# Lecture notes: a minibinder for a bacterial substrate-binding protein

The target is an ABC transporter substrate-binding protein from Bacteria; the sequence shown may be only one domain of it.

Target sequence: MKLSKFMRPTLVFSAVAFFSAAASAQLKVGIDLSSTGPAAAIGITSKNAMLMWPKTIAGQQAEYIILDDGSDPGAAVRNIRKLITEDKVDVIVGPNITPAALAALDPVAEYQTPMITLIGSASVVEPQEGKKVWAFKMA

Starting binder, 71 residues: SRSRKIRKKLLRFEKLVEKFGVKNDSKLVLQLAAIEFIKRTIDNDDLSEEEIEKIFLEAIKEGVELFKKNQ

In silico complex, binder last:
Amino acid sequence: MKLSKFMRPTLVFSAVAFFSAAASAQLKVGIDLSSTGPAAAIGITSKNAMLMWPKTIAGQQAEYIILDDGSDPGAAVRNIRKLITEDKVDVIVGPNITPAALAALDPVAEYQTPMITLIGSASVVEPQEGKKVWAFKMA
Amino acid sequence: SRSRKIRKKLLRFEKLVEKFGVKNDSKLVLQLAAIEFIKRTIDNDDLSEEEIEKIFLEAIKEGVELFKKNQ
């Protein structure tokens, strides 16, 4: 009696597991770096590391879009706005200089897009309130 | 929304970094691991805490191994 019920749900479970895996969405990552200008030494090092990043994560393509801000906070804001509104990225990585990261709080908060900054200063992420709730610095 | 889910995953990732004492470095291992963690957890709300920690540790390990092989 219970054996026939048990075997039929087992087949249904296999189909459900496959359906769940197929629902995963591609992750689009927008990256703003200072790979030219006064901060280029730091930005080029970061760019070289990111070029090693895997193109496939968990069996799905990861898309990385890297823009150069020329070590200019105004260009960083324009880049981040383009990445969010035109390229439709899910998350921002960068900027790599403090003035650009502080300026970037405006577009990331406006569009509610998380930003992983590449600066060591807590000034962009603390206190976690207002615009800064969208910014992260990883350790 | 997707943006709010990603923000929550990053908050969780930061707590796991603190829990396991993972240090940041210039090779951006943590930043890559954060991206991998988001990707592996974003579309599955049924993961147990044990499964989430396993995903976190695997993401860190993969980042470390990537840069050992290449530089």
């Amino acid at each position: 009696m219970k054996l026939s019920k048990f075997m039929r749900p087992t087949l249904v479970f296999s189909a459900v597991a496959f359906f769940s895996a197929a629902a995963s969405a591609q992750l689009k990552v927008g990256i703003d770096l200072s790979s030219t200008g006064p901060a280029a030494a730091i930005g080029i090092t970061s760019k070289n590391a990111m070029l090693m990043w895997p193109k496939t994560i968990a069996g799905q393509q990861a898309e990385y879009i890297i823009l150069d801000d020329g070590s200019d906070p105004g260009a960083a804001v324009r880049n981040i706005r383009k990445l969010i509104t035109e390229d439709k990225v899910d998350v921002i990585v960068g900027p790599n200089i403090t003035p650009a990261a502080l300026a970037a709080l405006d577009p990331v908060a406006e569009y509610q897009t998380p930003m992983i900054t590449l600066i060591g200063s807590a000034s962009v992420v603390e206190p976690q309130e207002g615009k800064k709730v969208w910014a992260f610095k990883m350790a | 929304s997707r943006s709010r889910k990603i923000r929550k995953k990053l908050l969780r990732f930061e707590k796991l970094v603190e829990k396991f004492g993972v240090k940041n470095d210039s090779k951006l291992v943590l930043q890559l691991a954060a991206i991998e963690f988001i990707k592996r957890t974003i579309d599955n709300d049924d993961l147990s805490e044990e499964e989430i920690e396993k995903i976190f540790l695997e993401a860190i390990k993969e980042g470390v191994e990537l840069f050992k092989k290449n530089q």

Everything below, the structures as well as the verdicts on binding, is computed by a model; nothing has been measured in a laboratory.

1. Introduced together into this binder, E14K, L28I, Q31A and L32F are predicted to be an improvement for binding. On helix 1, E14 lies against the target's F136 and M138, while K14 instead hydrogen-bonds through its side chain to the backbone of K137. On helix 2, L28 covers S46, A49, M50 and W53; I28 covers S46 and W53 and adds L118. Q31 packs against W53, L118 and M138, whereas A31 makes only light contact in that area. F32 keeps L32's place on W53 and P54. The new bond at K14 may help, since a lysine suits exposed backbone, but the four swaps are not separated. All four carry forward into the parent sequence.

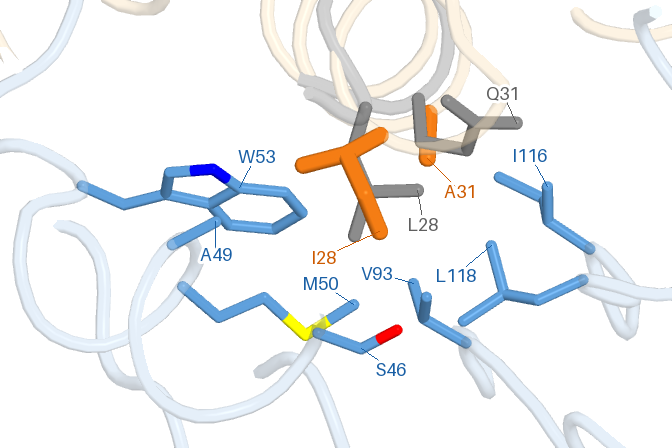
Close-up of L28I and Q31A, old side chains gray and new ones orange, with target residues including S46, W53, I116 and L118 in blue. These views use one predicted model apiece and draw its polar contacts as dashes; the text follows the consensus of the predictions, so the two can differ.

2. In this binder, R7N and L10R together are predicted to reduce binding greatly. Both sit on helix 1. In the parent sequence, R7 lies on the target's W134 and F136, and L10 is set among I116, F136 and M138. For the double mutant the model does not settle on a reliable placement, so the new contacts cannot be read. A plausible reason is that R10 brings a charge to a greasy spot, though N7 may share the blame. The parent sequence stays as it was.

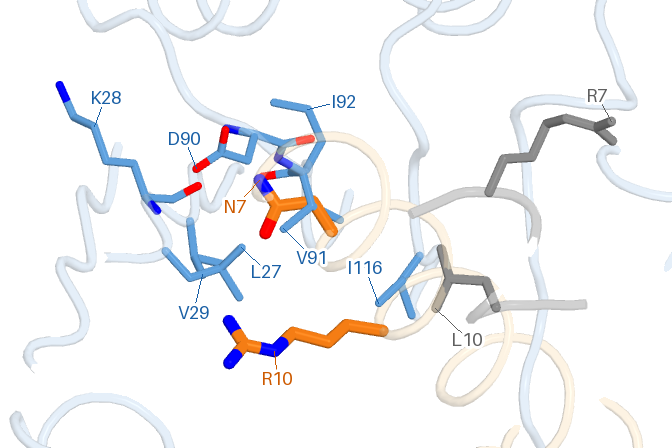
Close-up of L10R and R7N, with the variant laid onto the earlier design's pose, near target residues L27, D90 and I116.

3. Once K23V and K27D are introduced, the binder is predicted to become neither a tighter nor a weaker binder. K23, in the loop before helix 2, only grazes the target's M138 and A139, and V23 has no lasting contact at all. K27, at the start of helix 2, rests on L118 and I119; D27 keeps L118 alone. Elsewhere, K39 loses its side-chain bond to the backbone of Q61. Reversing the charge at 27 costs little here, which suggests that the lysine's positive charge is not essential. Neither swap is kept.

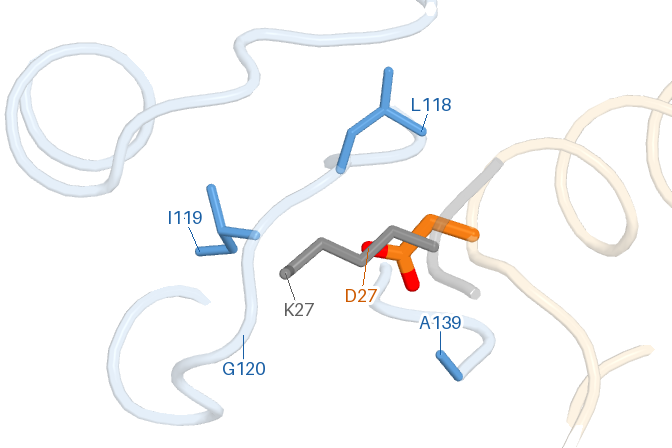
Close-up of K27D, near target residues L118, I119, G120 and A139.

4. Honestly, the L10K, I28E, I35F and K39I mutant looks like a large step backward in the predictions. K10 trades L10's place among I116, F136 and M138 for side-chain bonds to the target's backbone at K132, V133 and A135. E28 bonds to S46 but gives up W53 and L118. F35 still touches V29, now with I57 and V91 in place of V93. I39 keeps L27 but loses I57, Q60 and the bonds K39 made to the backbone of A25 and Q61. Charges replacing greasy side chains at 10 and 28 are likely costs, but the whole pose shifts, so no single swap can be blamed. The parent sequence is unchanged.

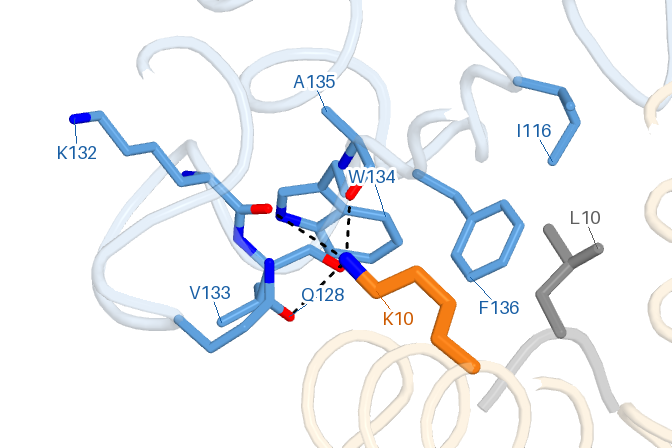
Close-up of L10K, near target residues including I116, K132, V133, A135 and F136.

5. In silico, L10W and D43I together should lower affinity for the target sharply. W10 touches the same target residues as L10: I116, F136 and M138. In the loop after helix 2, D43 only brushes A25, and I43 covers it more fully. Around them, F13 loses M138, L30 loses A139 and K39 loses I57, while K27 gains M138. Tryptophan is much larger than leucine, so crowding at 10 is a reasonable guess, though D43I is not ruled out. The parent sequence stands.

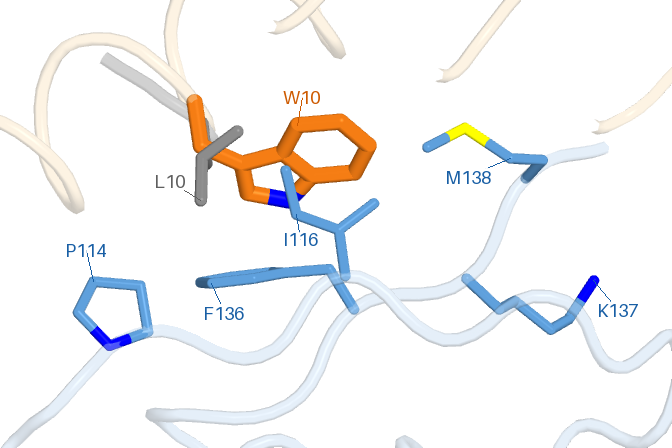
Close-up of L10W, near target residues P114, I116, F136, K137 and M138.

6. Introduced together into this binder, R4K, L30G, A31G and F32M are predicted to be a setback for binding. On helix 1, R4 and K4 alike make only faint contact with the target's Q112 and W134. On helix 2, L30 packs against M138 and A139, but G30 scarcely reaches M138. A31 and G31 both touch the target lightly. M32 keeps W53 and swaps P54 for M50 and Y64. S3 also loses its bond to the backbone of Q112. Glycine has no side chain to cover M138 and A139, which may explain part of the loss. None of the four is kept.

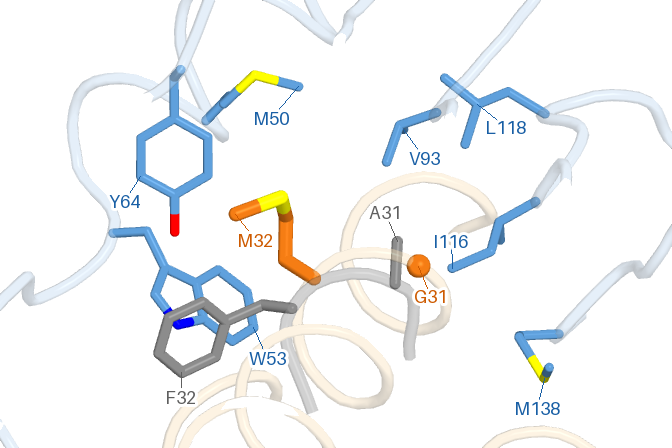
Close-up of F32M and A31G, near target residues including M50, W53, Y64, L118 and M138.

7. In this binder, R7I, L11F, I28V and K39R together are predicted not to alter binding. I7 keeps the target's W134 and F136 and adds P114. F11 stays on F136, as L11 did. V28 holds S46 and W53, with M50 replacing L118. R39 remains on L27 and I57 but loses Q60; its backbone bonds to the backbone of A25, and its side chain bonds to the backbone of L27. The greasy contacts largely survive, and the uncharged I7 suggests that position 7 does not strictly need a charge. The parent sequence is still the reference.

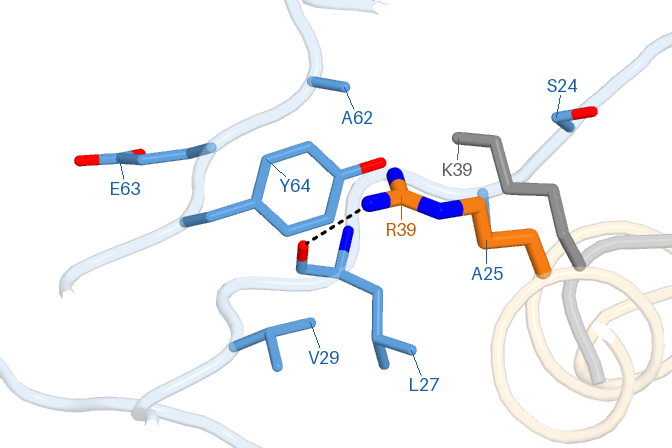
Close-up of K39R, near target residues including A25, L27, V29 and Y64.

8. Once S3L and R7G are introduced, the binder is predicted to become a much weaker binder. Both positions are on helix 1. S3 bonds through its side chain to the backbone of the target's Q112; L3 cannot, and lies on D90 and P114 instead. R7 packs over W134 and F136, while G7 merely grazes P114 and F136. K39 also loses its bond to the backbone of Q61. The likely cost is a lost polar bond at 3, an emptied place at 7, or both. Neither swap carries forward.

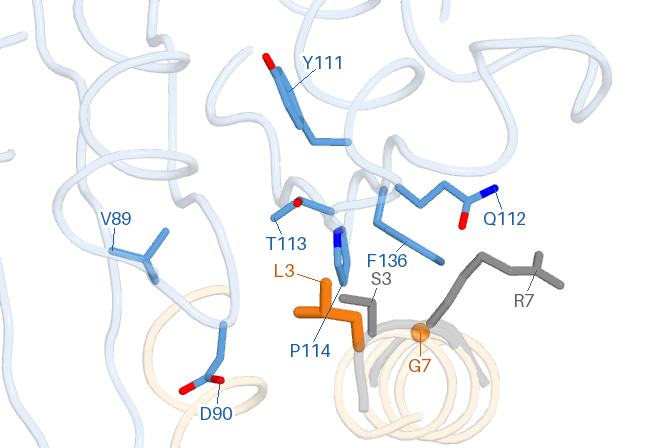
Close-up of S3L and R7G, near target residues including D90, Q112, P114 and F136.

9. Honestly, the I6G, R7M, L11A and F32L mutant looks like a large step backward in the predictions. On helix 1, I6 packs against the target's D90 and P114, but G6 has only a trace of contact with P114. M7 keeps W134 and F136 and adds P114 and V133. A11 scarcely touches F136. On helix 2, L32 keeps W53 and exchanges P54 for M50. Removing the greasy side chain at 6 is one likely cost, though the swaps are not separated. M7's wider contact does not rescue the design. The parent sequence remains.

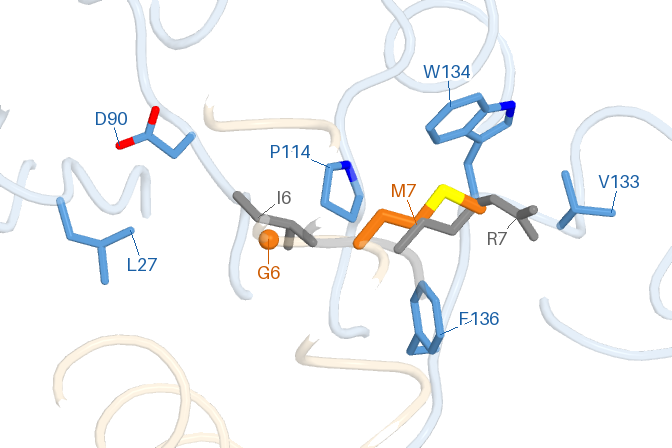
Close-up of R7M and I6G, near target residues including D90, P114, V133, W134 and F136.

10. In silico, R7K, K14Y, D25E and A31P together should lower affinity for the target by a wide margin. K7 holds W134 but trades F136 for V133. Y14 keeps the side-chain bond to the backbone of K137 and adds F136. In the loop before helix 2, D25 only brushes A139, and E25 loses even that. P31 touches W53, I116 and L118 more fully than A31 does. Yet L10 and F13 both lose M138, and K27 loses L118. Proline tends to disturb a helix, so P31 is a suspect despite its extra contacts, but not a proven culprit. The parent sequence is retained.

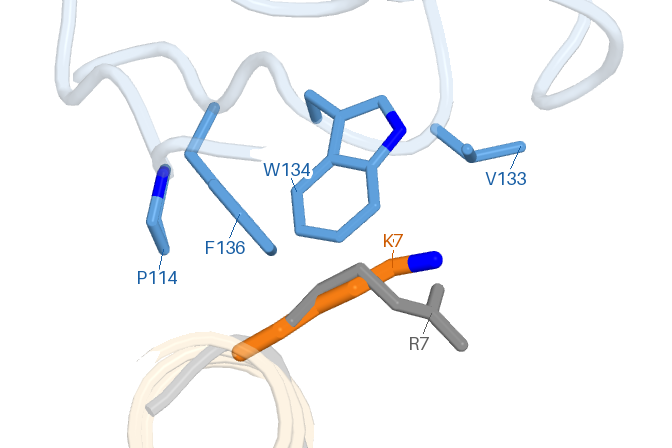
Close-up of R7K, near target residues P114, V133, W134 and F136.

11. Introduced together into this binder, R7Y, I28L, I35V and D43Y are predicted to be a setback for binding. Y7 keeps the target's W134 and F136, adds V133 and bonds to that residue's backbone. L28 keeps S46 and L118 but loses W53. V35 leaves V29 and V93 for W53. Y43 gains side-chain bonds to the backbone of A25 and L27, while S3 and K39 lose theirs to Q112 and Q61. Valine is smaller than isoleucine, so V35 may fill its place less well. The added bonds evidently do not make up the difference. No swap is kept.

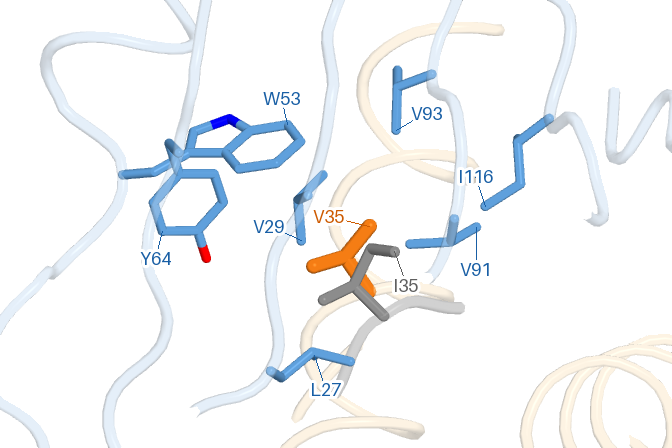
Close-up of I35V, near target residues including L27, V29, W53, V93 and I116.

12. In this binder, R2Y and K27H together are predicted to reduce binding. Near the start of helix 1, R2 forms a salt bridge with the target's D90 and bonds to the backbone of Q26; Y2 retains only packing against D90. On helix 2, H27 keeps K27's contacts with L118 and I119 and adds A139. The uncharged tyrosine cannot pair with the negative D90, and that is the likelier cost, since contact at 27 is not reduced. The parent sequence stays in place.

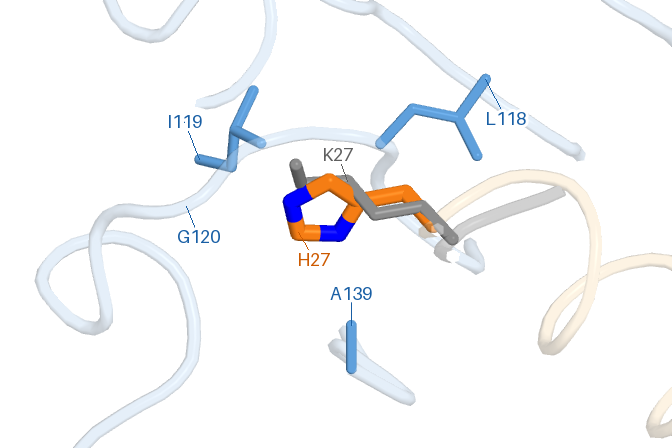
Close-up of K27H, near target residues L118, I119, G120 and A139.

13. Once R7N, A34I, L66R and N70Q are introduced, the binder is predicted to become a much weaker binder. N7 has no lasting contact where R7 covered the target's W134 and F136. I34, on helix 2, packs more fully on I116 than A34 does. On helix 3, L66 loses its hold on W53 when it becomes R66, and Q70 loses N70's contact with M52. The pose shifts as well. Asparagine is short and polar, a poor stand-in for a long side chain over W134 and F136, but the helix 3 swaps may contribute. The parent sequence is unchanged.

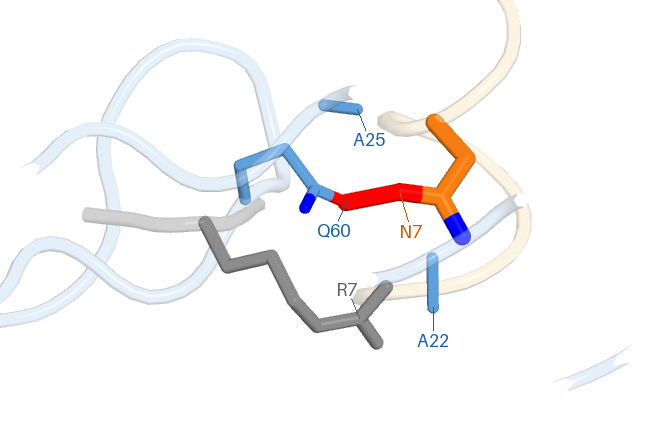
Close-up of R7N, with the old binder laid onto the new pose, near target residues A22, A25 and Q60.

14. Honestly, the I6V, K14E, K27E and L30T mutant looks like a step backward in the predictions. V6 keeps the target's P114 but takes V91 in place of D90. E14 loses the bond to the backbone of K137 and lies on F136 and M138. E27 holds L118 and I119, just as K27 does. T30 keeps M138 and loses A139. Threonine is smaller and more polar than leucine, so it may suit that greasy spot less well; the loss at K14 could also count. None of these swaps carries forward.

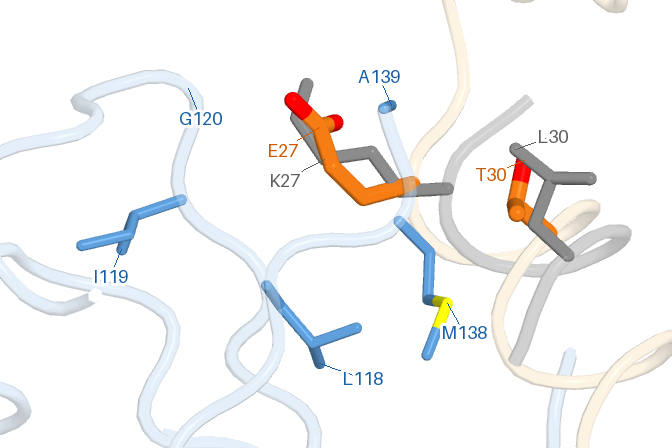
Close-up of K27E and L30T, near target residues L118, I119, G120, M138 and A139.

15. In silico, R4E and K39L together should raise affinity for the target. E4 still makes only faint contact with W134. On helix 2, L39 keeps K39's packing on L27, I57 and Q60. It loses the side-chain bonds to the backbone of A25 and Q61, while its own backbone now bonds to Q60. Nearby, F32 gains I57, R40 gains A58 and L66 gains P54. Greasy leucine probably suits L27 and I57, though R4E came along and its share is unknown. Both swaps join the earlier four in the parent sequence.

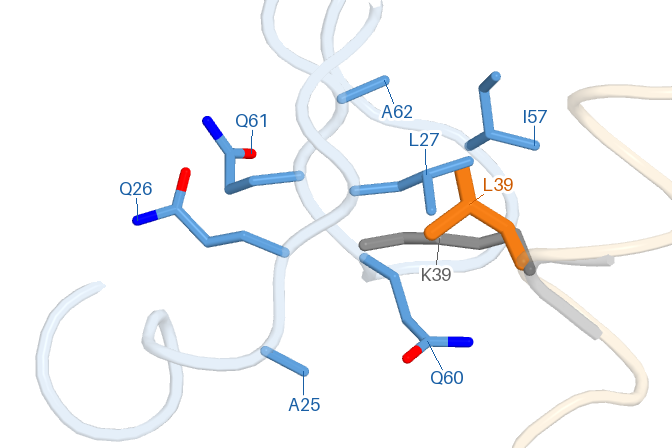
Close-up of K39L, near target residues including A25, L27, I57, Q60 and Q61.

16. Introduced together into this binder, L11K, K23A, I28P and F32L are predicted to be a neutral change for binding. K11 only grazes F136, where L11 packs. A23 touches M138 and A139 as lightly as K23 does. P28 keeps S46 but gives up W53 and L118 for A49. L32 keeps W53 and P54 and loses I57. L66 moves from P54 to W53. The contacts do not explain why these losses cost nothing, but they suggest some tolerance at all four positions. The parent sequence stays.

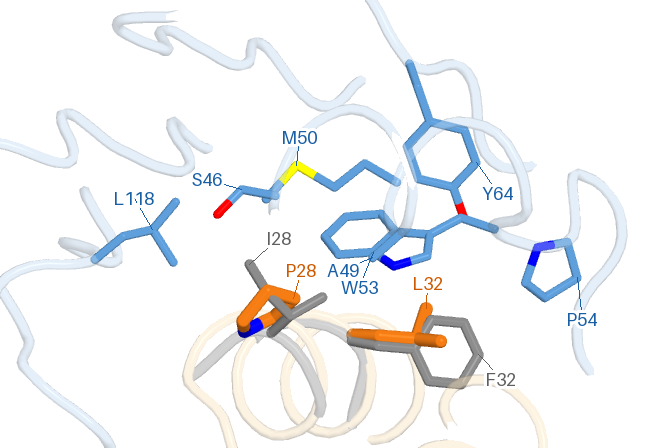
Close-up of I28P and F32L, near target residues including S46, A49, W53, P54 and L118.

17. In this binder, K23R and F32Y together are predicted not to alter binding. R23 loses the faint contact K23 had with the target's M138 and A139. On helix 2, Y32 packs on W53, P54 and I57 exactly as F32 does. Tyrosine keeps the aromatic ring, which may be why the exchange is so quiet. Neither swap is adopted.

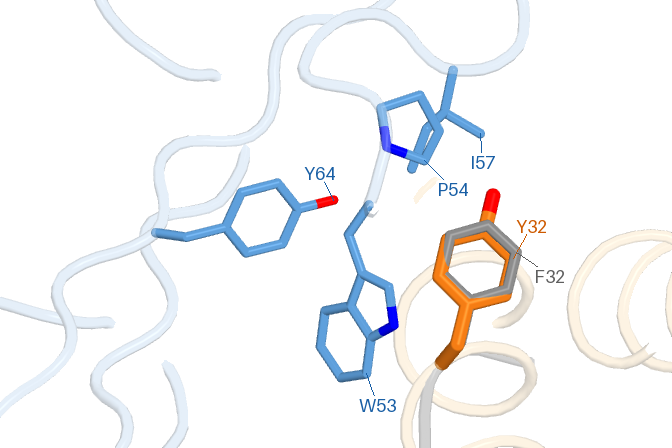
Close-up of F32Y, near target residues W53, P54, I57 and Y64.

The best design is therefore the one from step 15, carrying R4E, E14K, L28I, Q31A, L32F and K39L. It is predicted to bind far better than the starting binder.

Final binder: SRSEKIRKKLLRFKKLVEKFGVKNDSKIVLAFAAIEFILRTIDNDDLSEEEIEKIFLEAIKEGVELFKKNQ

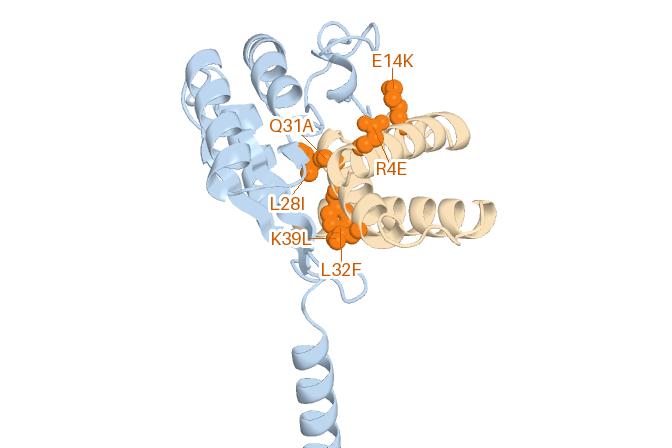
The whole final complex, target pale blue and binder pale orange, with the side chains that differ from the start shown as orange spheres.

What does this target want from a binder? The predictions favor a greasy core with a few polar contacts at its edge. Position 10 is the clearest case: leucine sits among the target's I116, F136 and M138, and designs with arginine, lysine or tryptophan there all fall far behind, though each had partners. Avoid charge or excess bulk at that spot.

On helix 2, the predictions favor leucine at 30, against M138 and A139, and isoleucine at 35, against L27 and V29. Leucine at 39 suits L27 and I57. Position 32 wants a greasy or aromatic side chain over W53 and P54, with phenylalanine, tyrosine and leucine all apparently usable. Position 28 accepts valine or proline in neutral combinations, but glutamate appears only in a poor one.

Polar partners matter too. R2 pairs with D90, S3 bonds to the backbone of Q112, and K14 bonds to the backbone of K137; designs that lose any of these do worse, always with other swaps present. Position 7 needs a side chain that reaches W134 and F136: arginine serves, isoleucine passes, and glycine and asparagine appear only in much weaker designs. Positions 11 and 23 look forgiving.

Finally, be wary of glycine where a greasy side chain does the covering, and of proline at 31. Added contacts or hydrogen bonds alone do not guarantee a better prediction.